# Designing an antibody Fv against a plasmid antidote protein

The target is the plasmid maintenance system antidote protein from Coriobacteriia.

Target sequence (residues cited without a prefix): MNVLDAINTMLGDTSTTKTSLAQSLGRSKQSISNMFAKKTDVYTDTLIKMADHMGYKLILENGENRIVLTAREK

Starting Fv (heavy chain H: and light chain L:, each numbered sequentially): VH: EVQLVESGGGLVQPGGSLRLSCAASGFTISDYNMSWVRQAPGKGLEWVSLITFTGRRTYYADSVKGRFTISRDNSKNTLYLQMNSLRAEDTAVYYCARDRHYVGDWGFDVWGQGTLVTVSS VL: DIQMTQSPSSLSASVGDRVTITCQASQDIYEDLNWYQQKPGKAPKLLIYDADTLETGVPSRFSGSGSGTDFTFTISSLQPEDIATYYCQQVNGGRRTFGQGTKVEIK

In silico complex, binder last:
Amino acid sequence: MNVLDAINTMLGDTSTTKTSLAQSLGRSKQSISNMFAKKTDVYTDTLIKMADHMGYKLILENGENRIVLTAREK
Amino acid sequence: EVQLVESGGGLVQPGGSLRLSCAASGFTISDYNMSWVRQAPGKGLEWVSLITFTGRRTYYADSVKGRFTISRDNSKNTLYLQMNSLRAEDTAVYYCARDRHYVGDWGFDVWGQGTLVTVSS
Amino acid sequence: DIQMTQSPSSLSASVGDRVTITCQASQDIYEDLNWYQQKPGKAPKLLIYDADTLETGVPSRFSGSGSGTDFTFTISSLQPEDIATYYCQQVNGGRRTFGQGTKVEIK
């Protein structure tokens, strides 16, 4: 599952609207639509912010070692 | 070939219980959010409940909260609505609906035919 | 809870007429609004999502517009098969609140 598929999965799991997601990022709805239509790469900070908005955590895991990534402070 | 078929409706007394089923075919229920919507005879549509495709989140209309429970069984590709403490105002045709999204643009794109629940003494 | 108010409750028009239905939300729902058609004895059918986007296979005579709290649904040229009740639905959040419906008849 790639990152865009994971974001779409999180949107579904949380019943989050494109409007709400766009607002959380300070971006337009068109910008979100373009991200998926053009299959662009997503900056890690943007991904963490989307996950936080939807109540997900971005985690690096190797066996029992887990590192929780947090968004940069505003 | 995408289809939803409701069953389990019938006549029940106030305070009684009933479990509705919604069998899905032509798609995998665990790929979609699913809802129940009801319509009292001669009245408009009233959204009742939603379960997310992971099952981690459920939502209820205030009118049914605490009395109704939405659930699903992925192995049977079936959605359920457990209705307890039924009241006369719960009398309605109950539809199940698939809640599809296009990157967060939501809509009920598939509906069943409905099953009638009558709550009467 | 977000309340949705449709107007009118019913209308009667001639074949070929332009028909307009309005829907008002009790709070800002941006463009998170859908329109459904329900023919007598049938389940509803999704016509429009995201306020103005036609569902695949829906005739172009149907359209939607608006944002925020005020929304409009239009049939540009009413056809006999458009006799139905039409519902708006807000989808801003986890709830899916419907308006009370507008019954459309042909005179």

All structures and binding effects described here come from computation rather than measurement.

1. Q: L:G93 in CDR-L3 only grazes S15 and T17. Does L:G93D leave predicted binding better or worse than in the starting design? A: Far worse, so the start remains the working design. The variant cannot be placed reliably on the target. Aspartate may crowd this spot, or the loop may need glycine's flexibility.

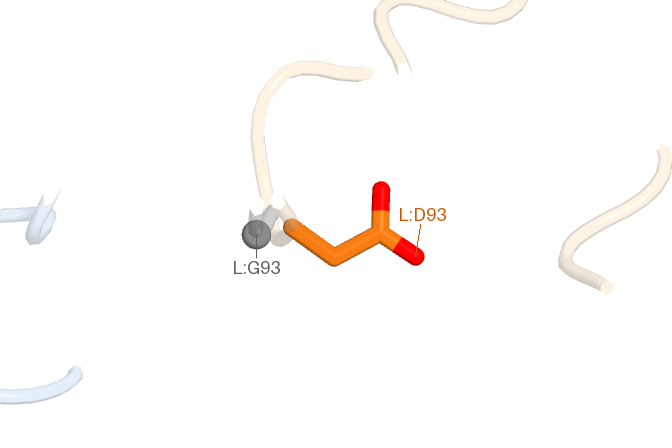
L:G93D on the earlier pose, with no target residue near enough to draw; close-ups show old side chains gray, new ones orange and target residues blue. Throughout, dashed lines are the polar contacts of just the one model drawn; the text counts only contacts that most of the models share.

2. Q: H:G104 in CDR-H3 makes a backbone-to-backbone hydrogen bond with K18. How does H:G104S alter the modelled interaction? A: It is greatly diminished, and no dependable binding mode emerges. Serine has the same backbone bonding groups, so the likely problem is a lack of room or a backbone shape that suits only glycine.

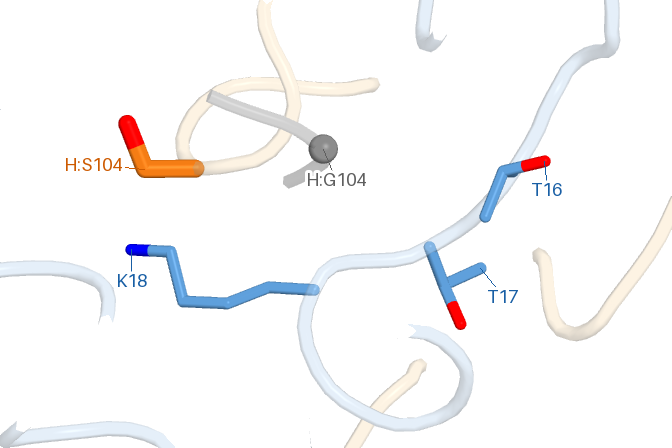
H:G104S on the earlier pose, with T16, T17 and K18.

3. Q: L:D32 in CDR-L1 hydrogen-bonds to T19. Which direction does predicted binding move with L:D32R? A: Downward. The Fv sits differently, with L:R32 just brushing L11, S15 and T16. A long, positive donor probably cannot stand in for a short, negative acceptor beside the threonine.

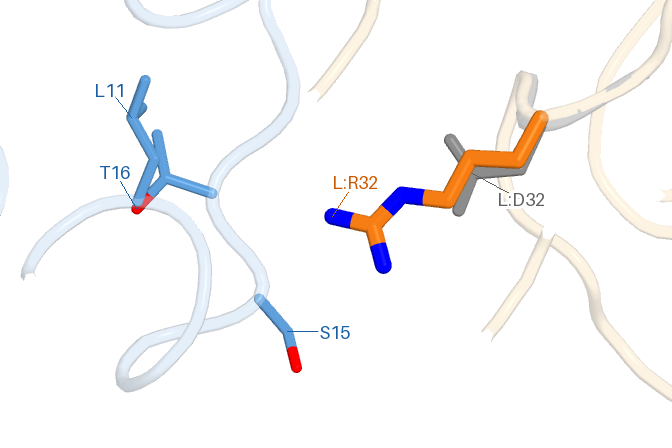
L:D32R with L11, S15 and T16, the old binder laid onto the new pose.

4. Q: In CDR-H3, H:H101 lies against N8, L11 and G12, and H:D105 forms a salt bridge with K18. In CDR-L1, L:Y30 rests on T19 and Q23 and hydrogen-bonds to the latter. Do H:H101T, H:D105P and L:Y30T leave predicted binding better or worse? A: Far worse, with no trustworthy placement. Proline removes the charge paired with K18 and may distort the loop, but no single mutation can be blamed.

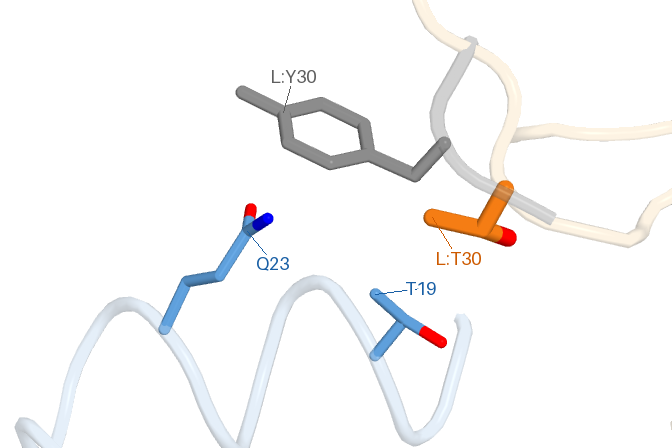
L:Y30T with T19 and Q23.

5. Q: H:T52 in CDR-H2 touches D13 and hydrogen-bonds to its backbone, H:G104 bonds to the K18 backbone, and L:D50 in CDR-L2 pairs with the charge of K29. How do H:T52Q, H:G104Y and L:D50W alter the computed interaction? A: It is sharply diminished, and the arrangement is uncertain. Given design 2, losing the glycine could be enough, though the other mutations may contribute.

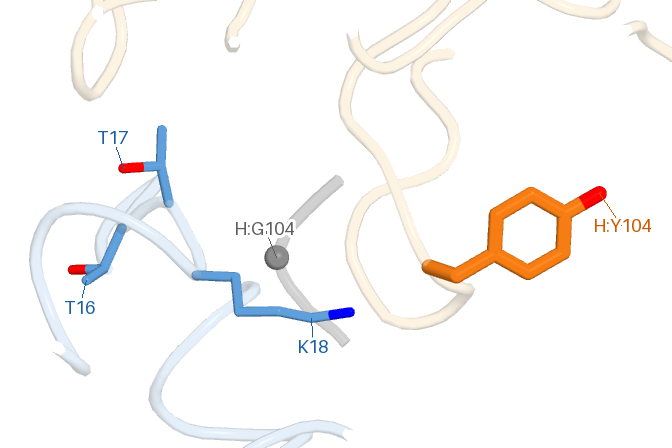
H:G104Y on the earlier pose, with T16, T17 and K18.

6. Q: H:W106 in CDR-H3 covers L11, G12, S15 and T17 and hydrogen-bonds to the T16 backbone. Which way does predicted binding move with H:W106S? A: Steeply downward. No reliable complex results. Serine is probably too small to cover this surface, where a target helix gives way to a loop.

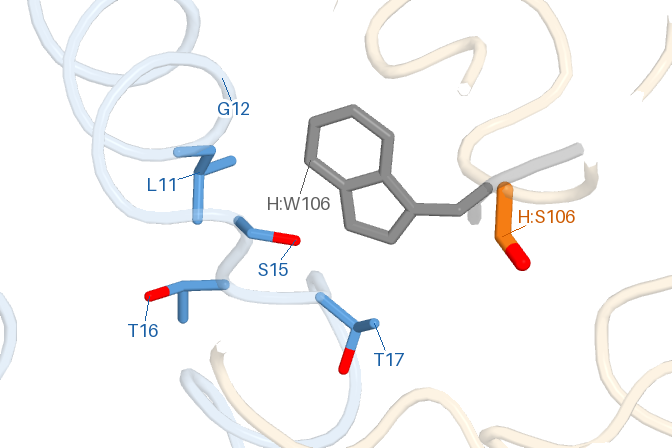
H:W106S with L11, G12, S15, T16 and T17.

7. Q: H:V103 in CDR-H3 leans against K18 and F36. Is H:V103A expected to bind better or worse than the working design? A: Neither; it looks about equal, and valine stays. Alanine still touches F36, and its backbone bonds to N8. H:Y102 gains contact with N8 and F36, while H:T52 and L:Y30 lose their hydrogen bonds. The gains and losses plausibly cancel.

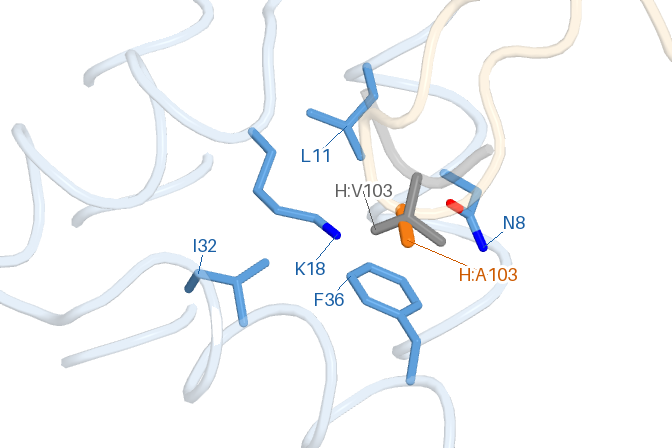
H:V103A with N8, L11, K18, I32 and F36.

8. Q: L:V91 in CDR-L3 makes only glancing contact with T17. How does L:V91G alter the modelled interaction? A: It is essentially unaltered, and the mutation is not kept. Glycine also skims T17. H:Y59 gains a hydrogen bond to the T14 backbone, while H:H101 and H:W106 lose some packing. The valine side chain seems to contribute little.

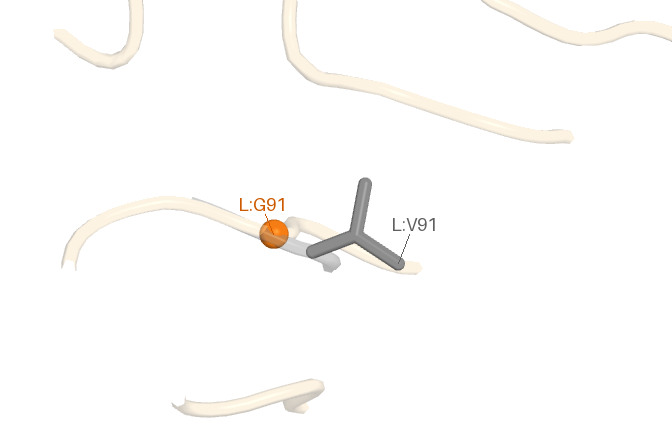
L:V91G, with no target residue near enough to draw.

9. Q: H:N33 in CDR-H1 hydrogen-bonds to the G12 backbone, H:H101 contacts N8, L11 and G12, and H:W106 spans the helix end and adjoining loop. Which direction does computed binding move with H:N33S, H:H101N and H:W106E? A: Far downward, leaving no credible placement. Losing the aromatic ring is a likely cause, as in design 6, but the three effects are not separated.

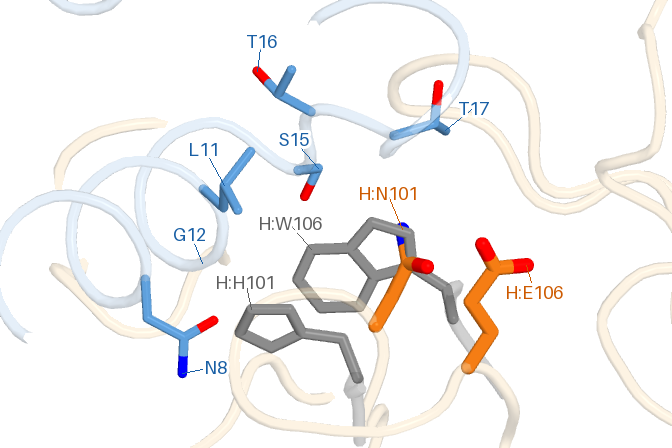
H:W106E and H:H101N on the earlier pose, with N8, L11, G12 and S15 to T17.

10. Q: H:H101 meets N8, L11 and G12; H:W106 meets L11, G12 and S15 to T17; L:Y30 meets T19 and Q23. Do H:H101Q, H:W106F and L:Y30H leave predicted binding better or worse? A: Better, and all three enter the working design. H:Q101 keeps L11 and G12 and adds a hydrogen bond to the N8 backbone. H:F106 lies across S15, T16 and T17, and L:H30 preserves the tyrosine's contacts. The bonds from H:W106 to T16 and from H:T52 to the D13 backbone are lost. Glutamine's flexible amide may help while phenylalanine supplies enough ring surface, but the credit belongs to the set.

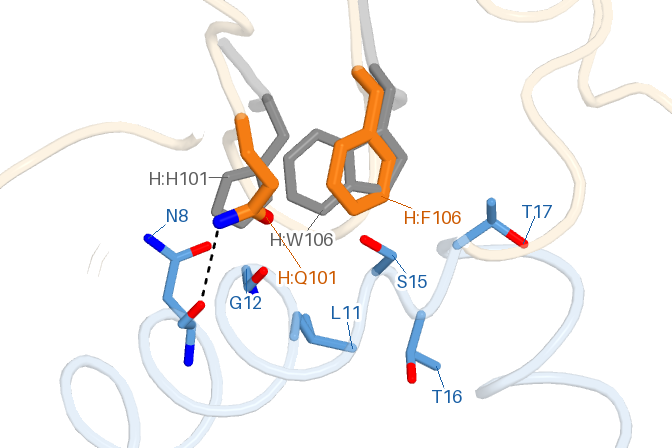
H:W106F and H:H101Q with N8, L11, G12 and S15 to T17.

11. Q: H:Q101 bonds to the N8 backbone and touches L11 and G12. H:V103 contacts K18 and F36 and now bonds to N8 through its own backbone, while H:G104 bonds to K18. How do H:Q101N, H:V103L and H:G104T alter the predicted interaction? A: It is greatly diminished, with no settled binding mode. Replacing the glycine is again the main suspect, though the shorter asparagine might also fall short of N8.

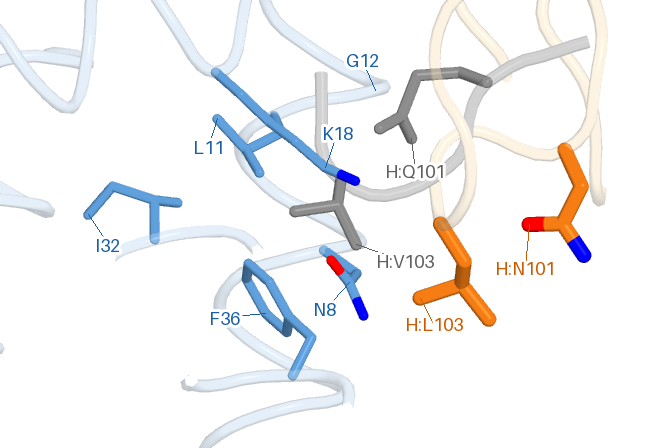
H:V103L and H:Q101N with N8, L11, G12, K18, I32 and F36.

12. Q: H:F53 in CDR-H2 sits against T9, G12 and D13. Which way does modelled binding move with H:F53L? A: Upward, and the working design takes the leucine. It touches the same residues, while H:F106 gains contact with G12 and L:H30 loses its hydrogen bond to Q23. A smaller hydrophobic side chain may fit the helix more comfortably, although the contacts alone do not establish why.

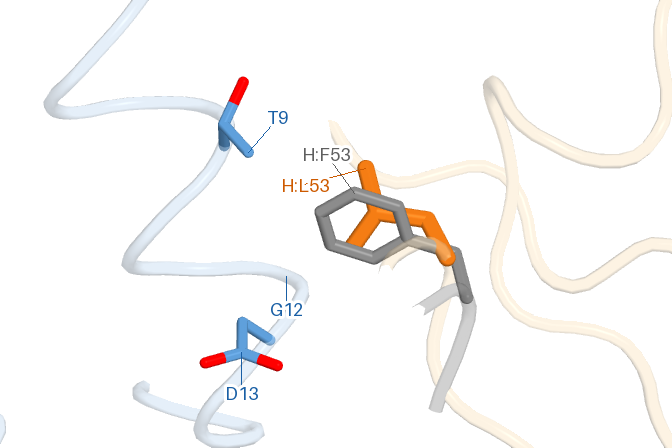
H:F53L with T9, G12 and D13.

13. Q: H:V103 still contacts K18 and F36, with its backbone bonded to N8. Does H:V103Y leave predicted binding better or worse? A: Neither; it is about level, so valine remains. Tyrosine keeps the N8 bond, lies against target residues L4, N8 and F36, and bonds to the L4 backbone, but gives up K18. L:H30 regains its bond to Q23. This position appears tolerant of size, with little to gain from extra contacts.

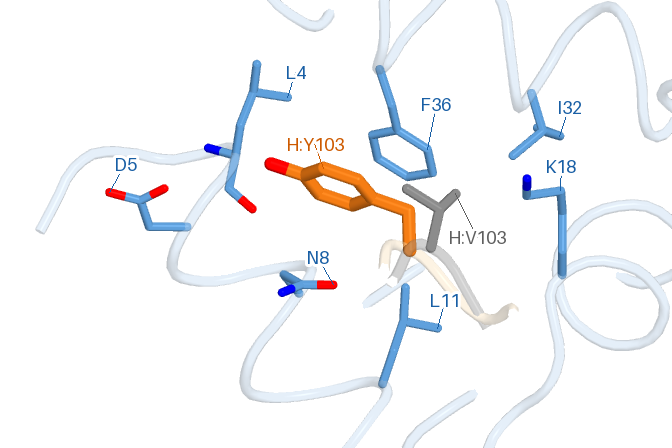
H:V103Y with target residues including L4, N8, K18 and F36.

14. Q: H:L53 touches T9, G12 and D13, its neighbour H:T54 hydrogen-bonds to D13, and H:G104 bonds to the K18 backbone. How do H:L53R, H:T54Y and H:G104Y alter the computed interaction? A: It is severely diminished, and the Fv cannot be positioned with confidence. Losing the glycine may suffice, and bulkier residues around D13 could add to the damage.

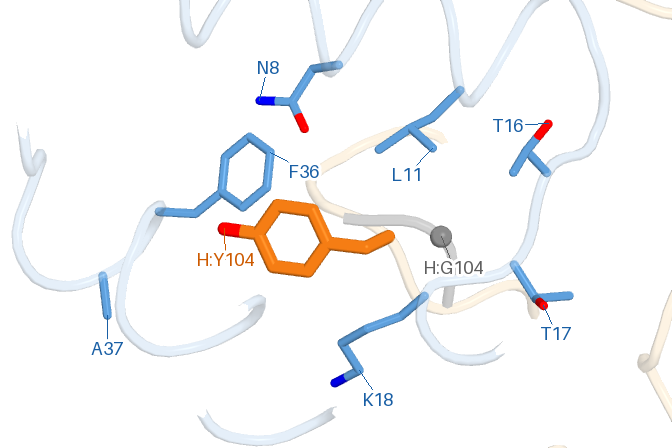
H:G104Y with target residues including T16, T17, K18 and F36.

15. Q: H:Y32 in CDR-H1 has no consistent contact with the target. Which direction does predicted binding move with H:Y32S? A: Upward, and the mutation is kept. Serine makes no lasting contact either, so contacts at this position do not explain the gain. An indirect effect on the neighbouring loops is possible.

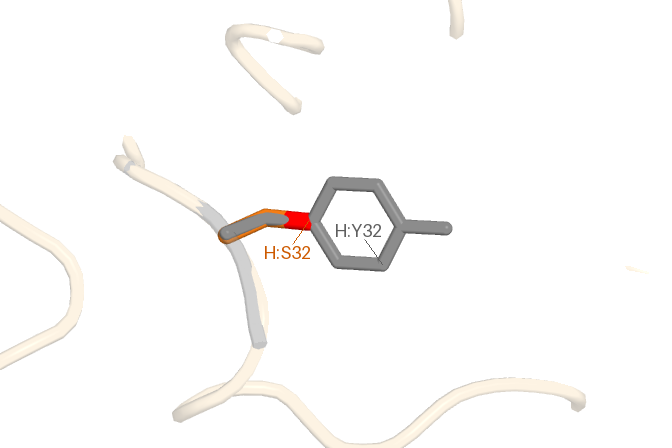
H:Y32S, with no target residue near enough to draw.

Design 15 is the best overall, carrying H:Y32S, H:F53L, H:H101Q, H:W106F and L:Y30H. It is predicted to bind far better than the start, with a confidently modelled interface.

Final Fv: VH: EVQLVESGGGLVQPGGSLRLSCAASGFTISDSNMSWVRQAPGKGLEWVSLITLTGRRTYYADSVKGRFTISRDNSKNTLYLQMNSLRAEDTAVYYCARDRQYVGDFGFDVWGQGTLVTVSS VL: DIQMTQSPSSLSASVGDRVTITCQASQDIHEDLNWYQQKPGKAPKLLIYDADTLETGVPSRFSGSGSGTDFTFTISSLQPEDIATYYCQQVNGGRRTFGQGTKVEIK

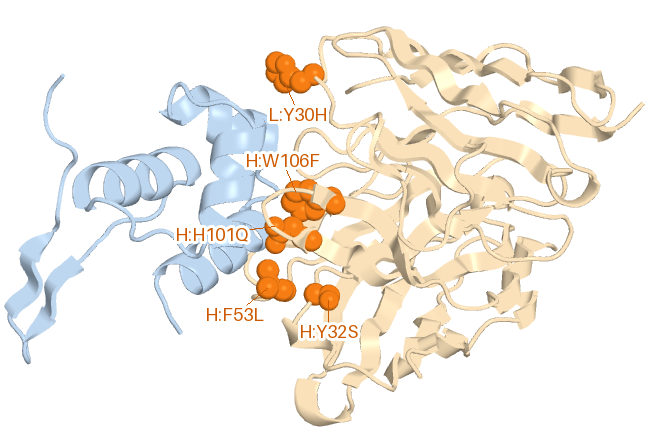
The final complex, with the target pale blue, the binder pale orange and side chains that differ from the start as orange spheres.

For this target, the predictions favor a CDR-H3 that fits closely along the stretch from N8 to K18. They call for glycine at H:104, bonded to the K18 backbone, and an aromatic ring at H:106 over G12 and S15 to T17. The best design also uses the amide of H:Q101 to reach the N8 backbone and the acid of H:D105 to pair with K18. H:103, beside F36, accepts alanine, valine or tyrosine about equally.

Around D13, the favored model places the hydroxyls of H:T52 and H:T54 and the positive charges of H:R56 and H:R57, while H:N33 bonds to the G12 backbone. On the light chain, L:H30 touches T19, acidic L:E31 and L:D50 pair with K29, and L:D32 now bonds to T17. Most of these roles rest on modelled contacts rather than isolated mutations. Single mutations do favor leucine over phenylalanine at H:53 and serine over tyrosine at H:32.

The predictions argue against adding a side chain at H:104, removing the ring at H:106, reversing the charge at L:32 or placing aspartate at L:93.